# Substitutions in a minibinder against a Spongiibacter CULT domain

The starting design was an 86-residue minibinder, an N-terminal loop followed by three helices, modelled against a CULT domain-containing protein from Spongiibacter. All structures and binding effects here are computed estimates and would need testing by experiment.

Target sequence: MSDTPVDPALSKWLETLDEGDEHYLYCQQCAAAITRENARQEINGQHRHRFINPAAVVYEVCCFASAPGVDISGEATREHSWFPAHSWQYAHCIDCASHLGWYFERDGQQAFFALIDARITSH

Starting design: NENEDNNDDYWENLSPEQKAFRLHRRSLHLQIRALMREARARIMAYYAFAREHPGDRRGQARFRAALMARLDEIGRQLASLERQLQ

This is the structural model for those sequences.
Amino acid sequence: MSDTPVDPALSKWLETLDEGDEHYLYCQQCAAAITRENARQEINGQHRHRFINPAAVVYEVCCFASAPGVDISGEATREHSWFPAHSWQYAHCIDCASHLGWYFERDGQQAFFALIDARITSH
Amino acid sequence: NENEDNNDDYWENLSPEQKAFRLHRRSLHLQIRALMREARARIMAYYAFAREHPGDRRGQARFRAALMARLDEIGRQLASLERQLQ
């Protein structure tokens, strides 16, 4: 018999490894887990956006429904908000404090993270 | 302004002690990822061996025993590293 489909100990290990290998995205600076690929979402029909701030800095961001690895800080404000009707706060890596993006919220209804693509990595 | 941003200076303004702490945490995260990748690779190597040598029951048992010993050590190392991150 050539089938070895059931090795309970190895199956348990593979489940653990697959759960951890759900394609995490990591902080580019410190490698802490920030979010997961399956948390990507579309905002205004796109999950990737390109914005320019008042200081003419260009950011390319990706939108996520959740980002457990960031710390949200600062007073929420709508000033210069890139998303209409949304206030925003800074989002930093909870481990190394690298600025990873922003948390956007619309009157307590819709909330998402816009993370700077160059500051997160799949590796 | 939305990006009146001292955040880009965060790393540069950290003390040497703060930088060492964050580099240590980075090292821990990288070690965890490396151990998980090793565990997967070793499990896949065992299944490949068993597939290529279906009648070699003794060889498969020896391979599995060595695999389980290494997986047990990896599990202990992962638990230790994760405690250091808490």

The binder's second helix ran along the target, with R25, R26, H29 and R33 facing the loops around target C30 and D95. Farther along, binder A39, I43 and Y46 joined L67, L71 and I74 of the third helix to cover target L10, W13, L14 and L17. The binder's N-terminal loop reached toward target W88, Y90 and H99.

Each mutant was built from and compared with the parent sequence, which was replaced only when a mutant was predicted to bind better.

## A39Y

A39Y was predicted to bind worse. The alanine, in the second helix, had nestled against target W13 and L17, whereas the tyrosine mutant could not be placed reliably on the target. There was probably too little room for a ring.

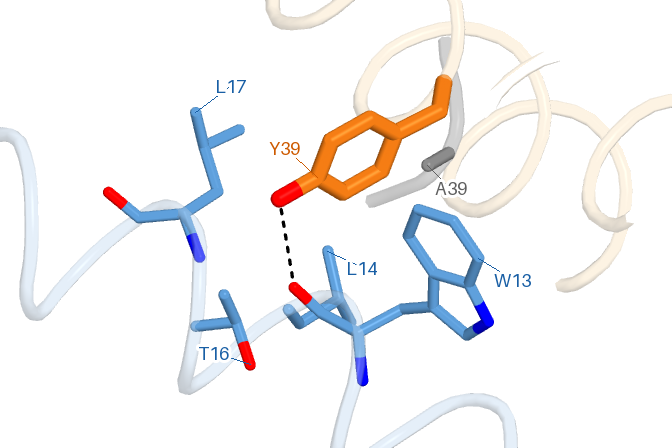
A39Y beside target W13, L14 and L17, with the old side chain gray, the new one orange and target residues blue. Dashes in these pictures mark polar contacts in a single prediction; the description keeps to bonds found in a majority of the models.

## Y47L

Y47L was expected to enhance affinity and became the parent sequence. The tyrosine, in the second helix, had rested on target L10, but leucine made no consistent contact, and binder Y10 also left target H92. These losses did not explain the gain.

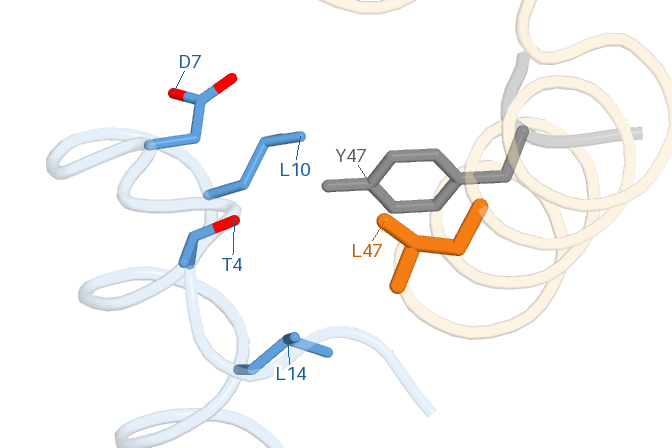
Y47L near target T4, D7, L10 and L14.

## D9E/R37Y/R64Q

This mutant was predicted to be deleterious. Binder position 9 lost its faint contacts, while Y37 gained a hydrogen bond to the backbone of target H123. In the third helix, Q64 offered target D7 a hydrogen bond in place of arginine's salt bridge. Losing that charge pair was a plausible cost, though it was not tested alone.

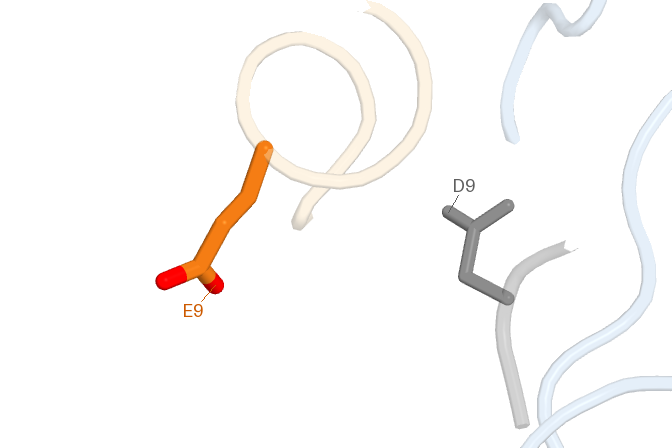
D9E, with the old binder overlaid on the new pose and no target residue near enough to draw.

## D9N

D9N was predicted to be neutral and was not kept. The aspartate, in the first helix, had only grazed target H92, A97 and H99, and asparagine made no lasting contact. The charge at this peripheral position seemed to matter little.

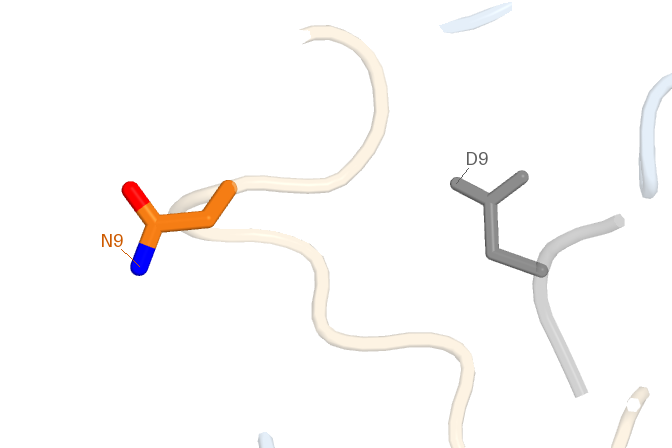
D9N, with the old binder overlaid on the new pose and no target residue within drawing range.

## E4Q

E4Q was expected to reduce affinity sharply. In the parent sequence this loop glutamate only brushed target N53, and glutamine made similarly light contacts over a wider patch. Binder R26 lost a hydrogen bond to the backbone of target Q28. Removing the negative charge may have mattered, but the local contacts hardly accounted for so large an effect.

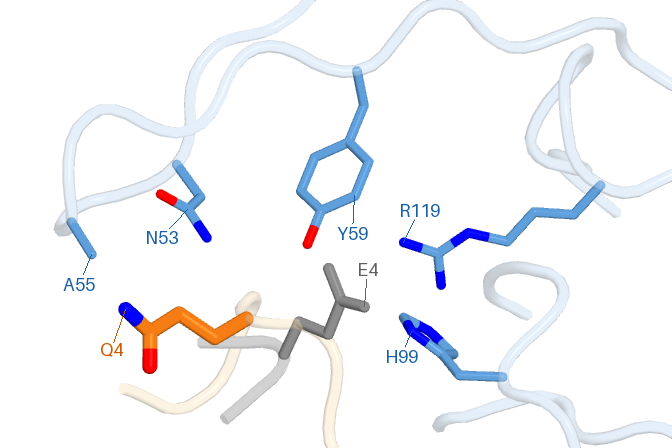
E4Q with target N53, A55, Y59, H99 and R119.

## L47Y/R64E

L47Y/R64E was predicted to bind worse. The restored tyrosine lay against target L14, but E64 gave up the salt bridge to target D7 and left an acid close to another acid. That charge reversal was the likelier liability, although the tyrosine could also have contributed.

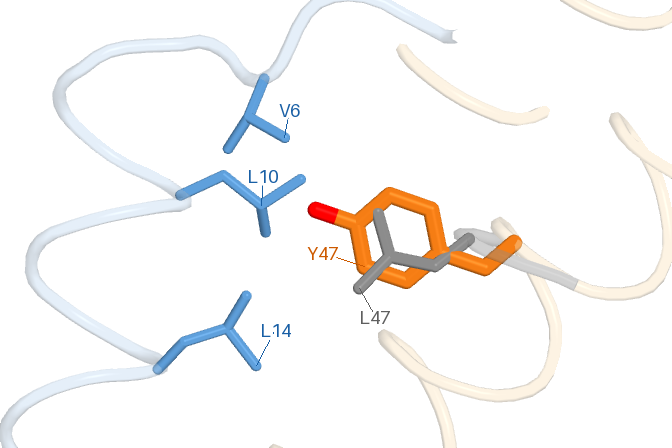
L47Y near target V6, L10 and L14.

## R22K/R51M

This pair in the second helix was expected to reduce affinity. Binder R22 had leaned on target C96 and hydrogen-bonded to its backbone, while lysine moved to target D95 and the backbone of I94. M51 lost a marginal contact with target M1. Binder R26, L30 and A39 also lost contacts, suggesting that the helix sat less snugly.

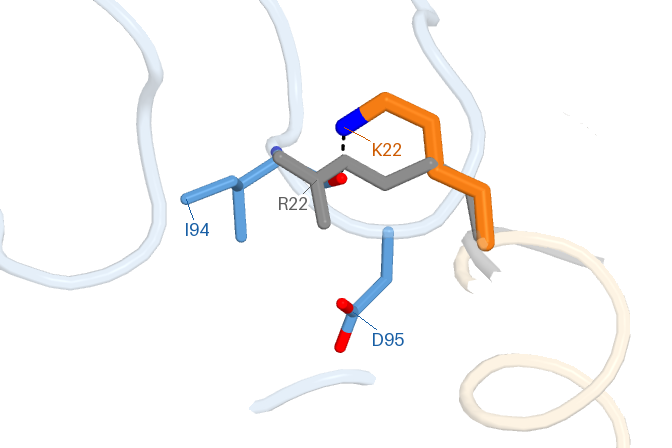
R22K beside target I94 and D95, with the old binder overlaid on the new pose.

## R33K/R40N/R64T

The triple mutant was predicted to be strongly deleterious, and no dependable binding arrangement emerged for it. Binder R33 had lain against target Y26 and bonded to the H123 backbone, R40 had engaged target L17 and E22, and R64 had paired with target D7. Shortening all three arginines probably removed widely spaced anchors, though their individual shares could not be separated.

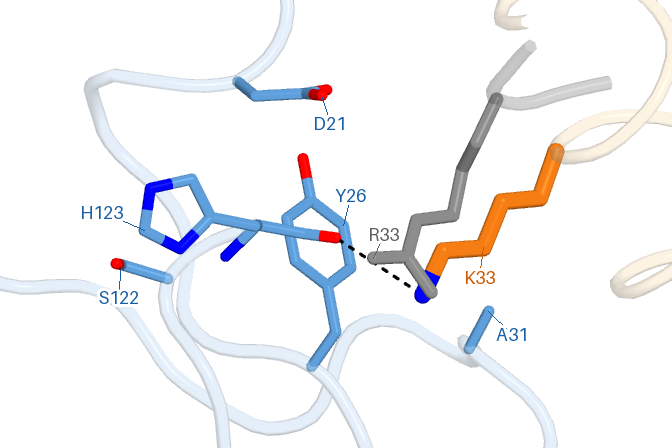
R33K with target D21, Y26, A31 and H123.

## H29N/R33E

H29N/R33E was predicted to bind worse. Asparagine preserved the histidine's hydrogen bond to target D95 and its contact with A32, but no longer covered A31. Binder E33 touched target A31 instead, abandoning Y26 and the H123 backbone. Glutamate cannot donate hydrogen bonds as arginine does, which may explain part of the loss.

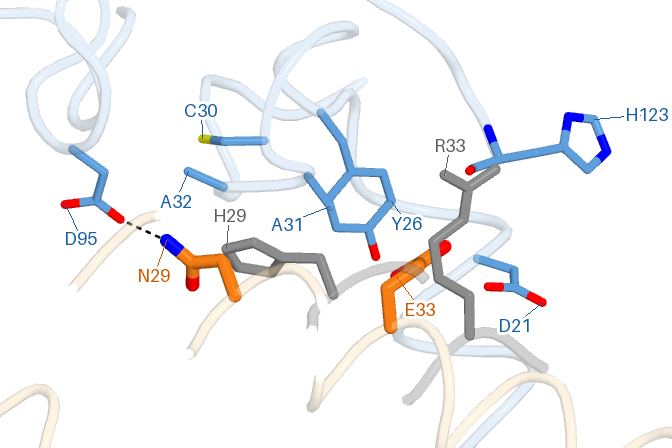
H29N/R33E among target Y26, A31, A32, D95 and H123.

## E4I

A large drop in affinity was predicted for E4I. Where glutamate had scarcely met the target, isoleucine settled against target W82, W88 and W102. The binder moved, and its R26 and L30 lost their holds on target Q28 and A31. As with E4Q, the missing charge may have mattered, and the new hydrophobic contacts apparently did not compensate.

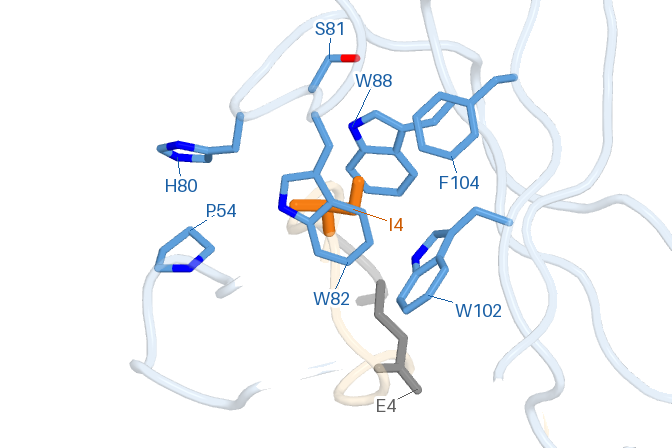
E4I near target W82, W88 and W102, with the old binder overlaid on the new pose.

## E2R/L30G

E2R/L30G was expected to reduce affinity. Binder position 2 left target H80 for W88 and a backbone hydrogen bond to Y90. In the second helix, glycine lost the leucine's contact with target A31. Glycine also tends to destabilize helices, making it the more obvious suspect of the two.

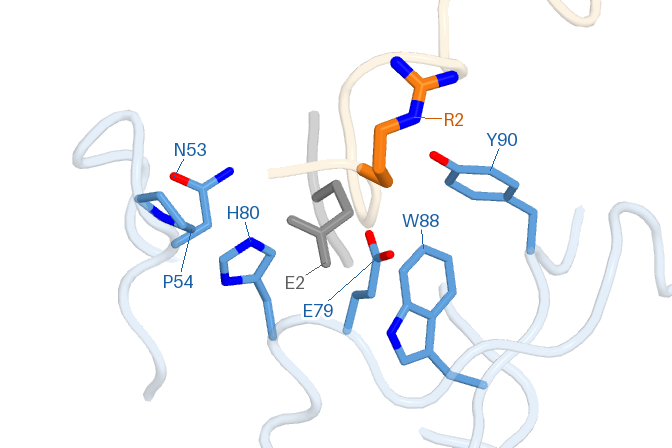
E2R with target E79, H80, W88 and Y90.

## Y10E/L30I/M36A

This combination was predicted to be beneficial and became the parent sequence. Binder Y10 had had no stable partner, whereas E10 formed a salt bridge with target R119. Isoleucine maintained the contact with target A31, and A36 gave up most of the methionine's contact with target L17 and G20. The new charge pair was an attractive explanation, but no mutant isolated it.

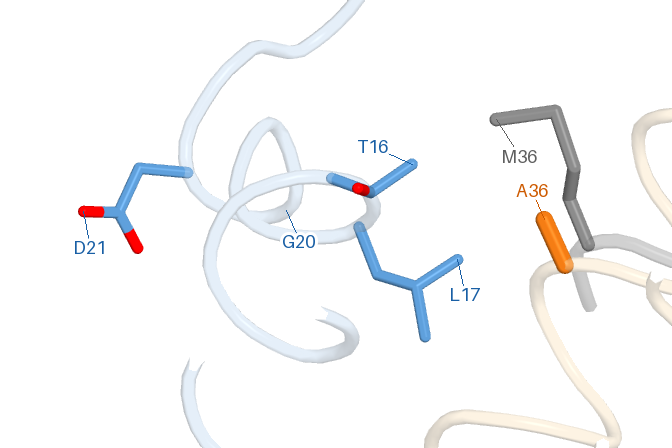
M36A beside target T16, L17, G20 and D21.

## N1I

N1I was expected to leave affinity about the same and was not carried forward. The binder's first residue exchanged contacts with target S81, W82 and W88 for one with H80, as might suit a mobile chain end.

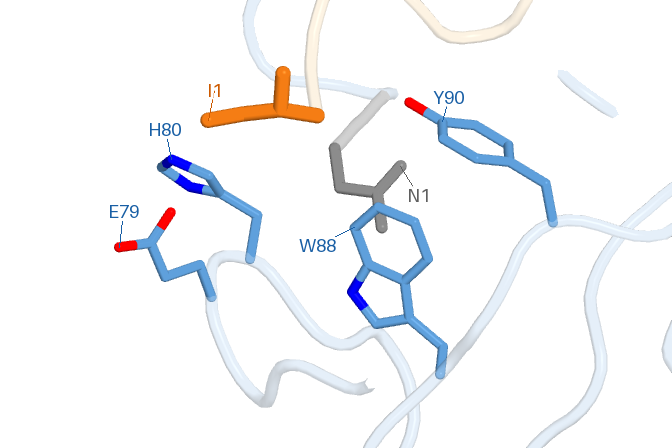
N1I near target E79, H80, W88 and Y90, with the old binder overlaid on the new pose.

## D5I/L47Y

D5I/L47Y was predicted to bind better and replaced the parent sequence. Neither old side chain had held a consistent contact, but I5 now lay against target Q29, and Y47 against target T4 and L10. The binder repositioned, with E2 leaving target W88, D8 pairing with target R119, and E10 hydrogen-bonding to target Q29 and S98. Since leucine had earlier been favored at position 47, the tyrosine's value may have depended on the surrounding sequence, or I5 may have supplied the gain.

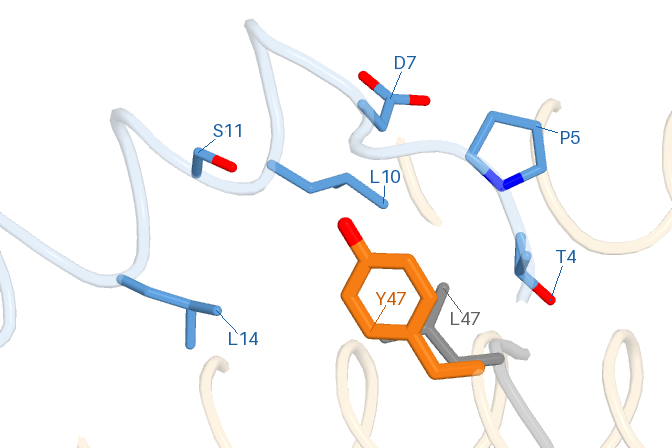
L47Y with target T4, P5, D7, L10 and L14.

## R22H

R22H was predicted to bind much worse. The arginine had contacted target Q29, C96 and S98, hydrogen-bonding to Q29 and the C96 backbone. Histidine still touched Q29 and C96 but made neither bond. Binder D8 also lost its salt bridge, and E10 its bonds to target Q29 and S98, suggesting that the long arginine supported a wider polar network.

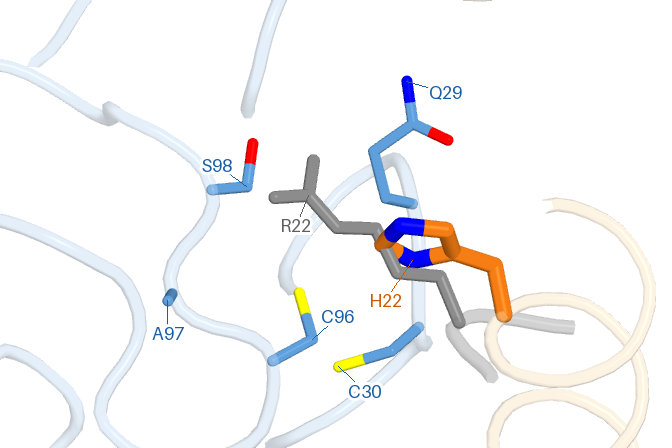
R22H beside target Q29, C96 and S98.

## R22L/R26M

R22L/R26M was expected to reduce affinity. Leucine stayed against target Q29 and C96 without hydrogen bonding. M26 touched target C30 and A31 but lost the arginine's bonds to the Q28 and C30 backbones. The binder shifted, and its E10 again let go of target Q29 and S98. Hydrophobic contact seemed a poor substitute for hydrogen bonds along these loops.

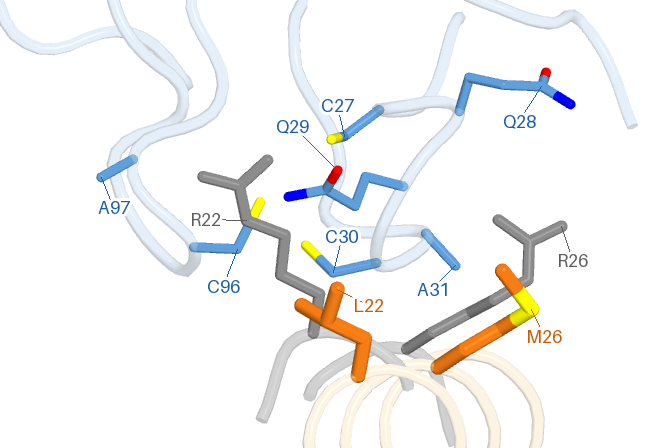
R22L/R26M among target Q28, Q29, C30, A31 and C96.

## E10S/R26F/H29M

This mutant was predicted to be severely deleterious. Binder S10 lost the glutamate's contacts with target Q29, S98, H99 and R119, and F26 lost the arginine's hold on target Q28 to C30. M29 moved to target Y26, giving up A31, A32 and the hydrogen bond to D95. The binder sat differently, probably because so much of its polar network had gone at once.

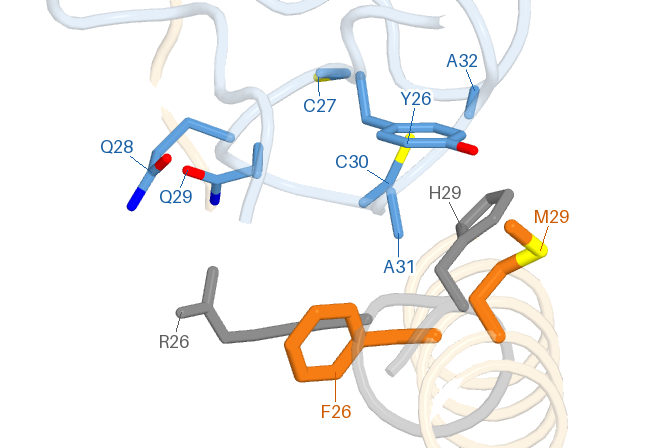
R26F/H29M with target Y26, Q28, Q29, C30, A31 and A32.

## What the target wants from a binder

The best design was the D5I/L47Y mutant, which differed from the start by D5I/Y10E/L30I/M36A, with position 47 back to tyrosine. It was predicted to bind far better than the starting design, through a confidently modelled interface.

Final design: NENEINNDDEWENLSPEQKAFRLHRRSLHIQIRALAREARARIMAYYAFAREHPGDRRGQARFRAALMARLDEIGRQLASLERQLQ

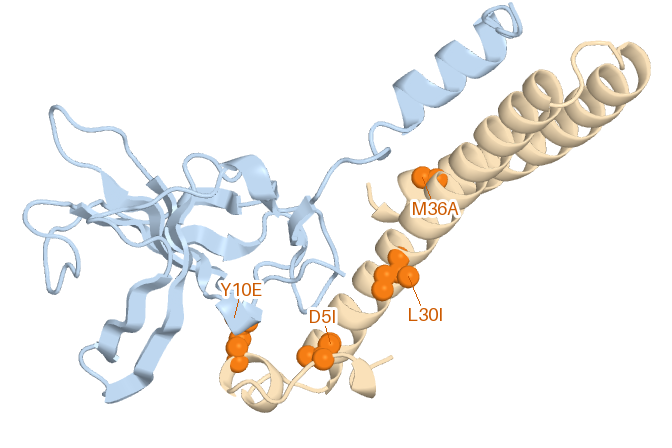
The final complex, with the target pale blue, the binder pale orange and side chains that differ from the start as orange spheres.

The predictions favored hydrophobic cover for target L10, W13, L14 and L17, supplied by binder I43, Y46, L67, L71 and I74, with a small residue at position 39. Most of these were never varied, so their roles were inferred from contacts. Binder R64 complemented target D7 at the edge of that patch.

Along the target's loops, the predictions favored hydrogen bonding and complementary charge. Binder R22 had the clearest support, bridging target Q29 and C96. Binder R26 and R33 bonded to the target backbone, R25 and H29 engaged target D95, and acidic D8 and E10 served the region around target R119 and S98. Aliphatic side chains at binder positions 5 and 30 fitted against target Q29 and A31.

The predictions argued against bulk at binder position 39 and against replacing E4 or R22. With less certainty, because these substitutions came in combinations, they also disfavored glycine at position 30 and giving up the polar contacts of R26, H29, R33 or R64.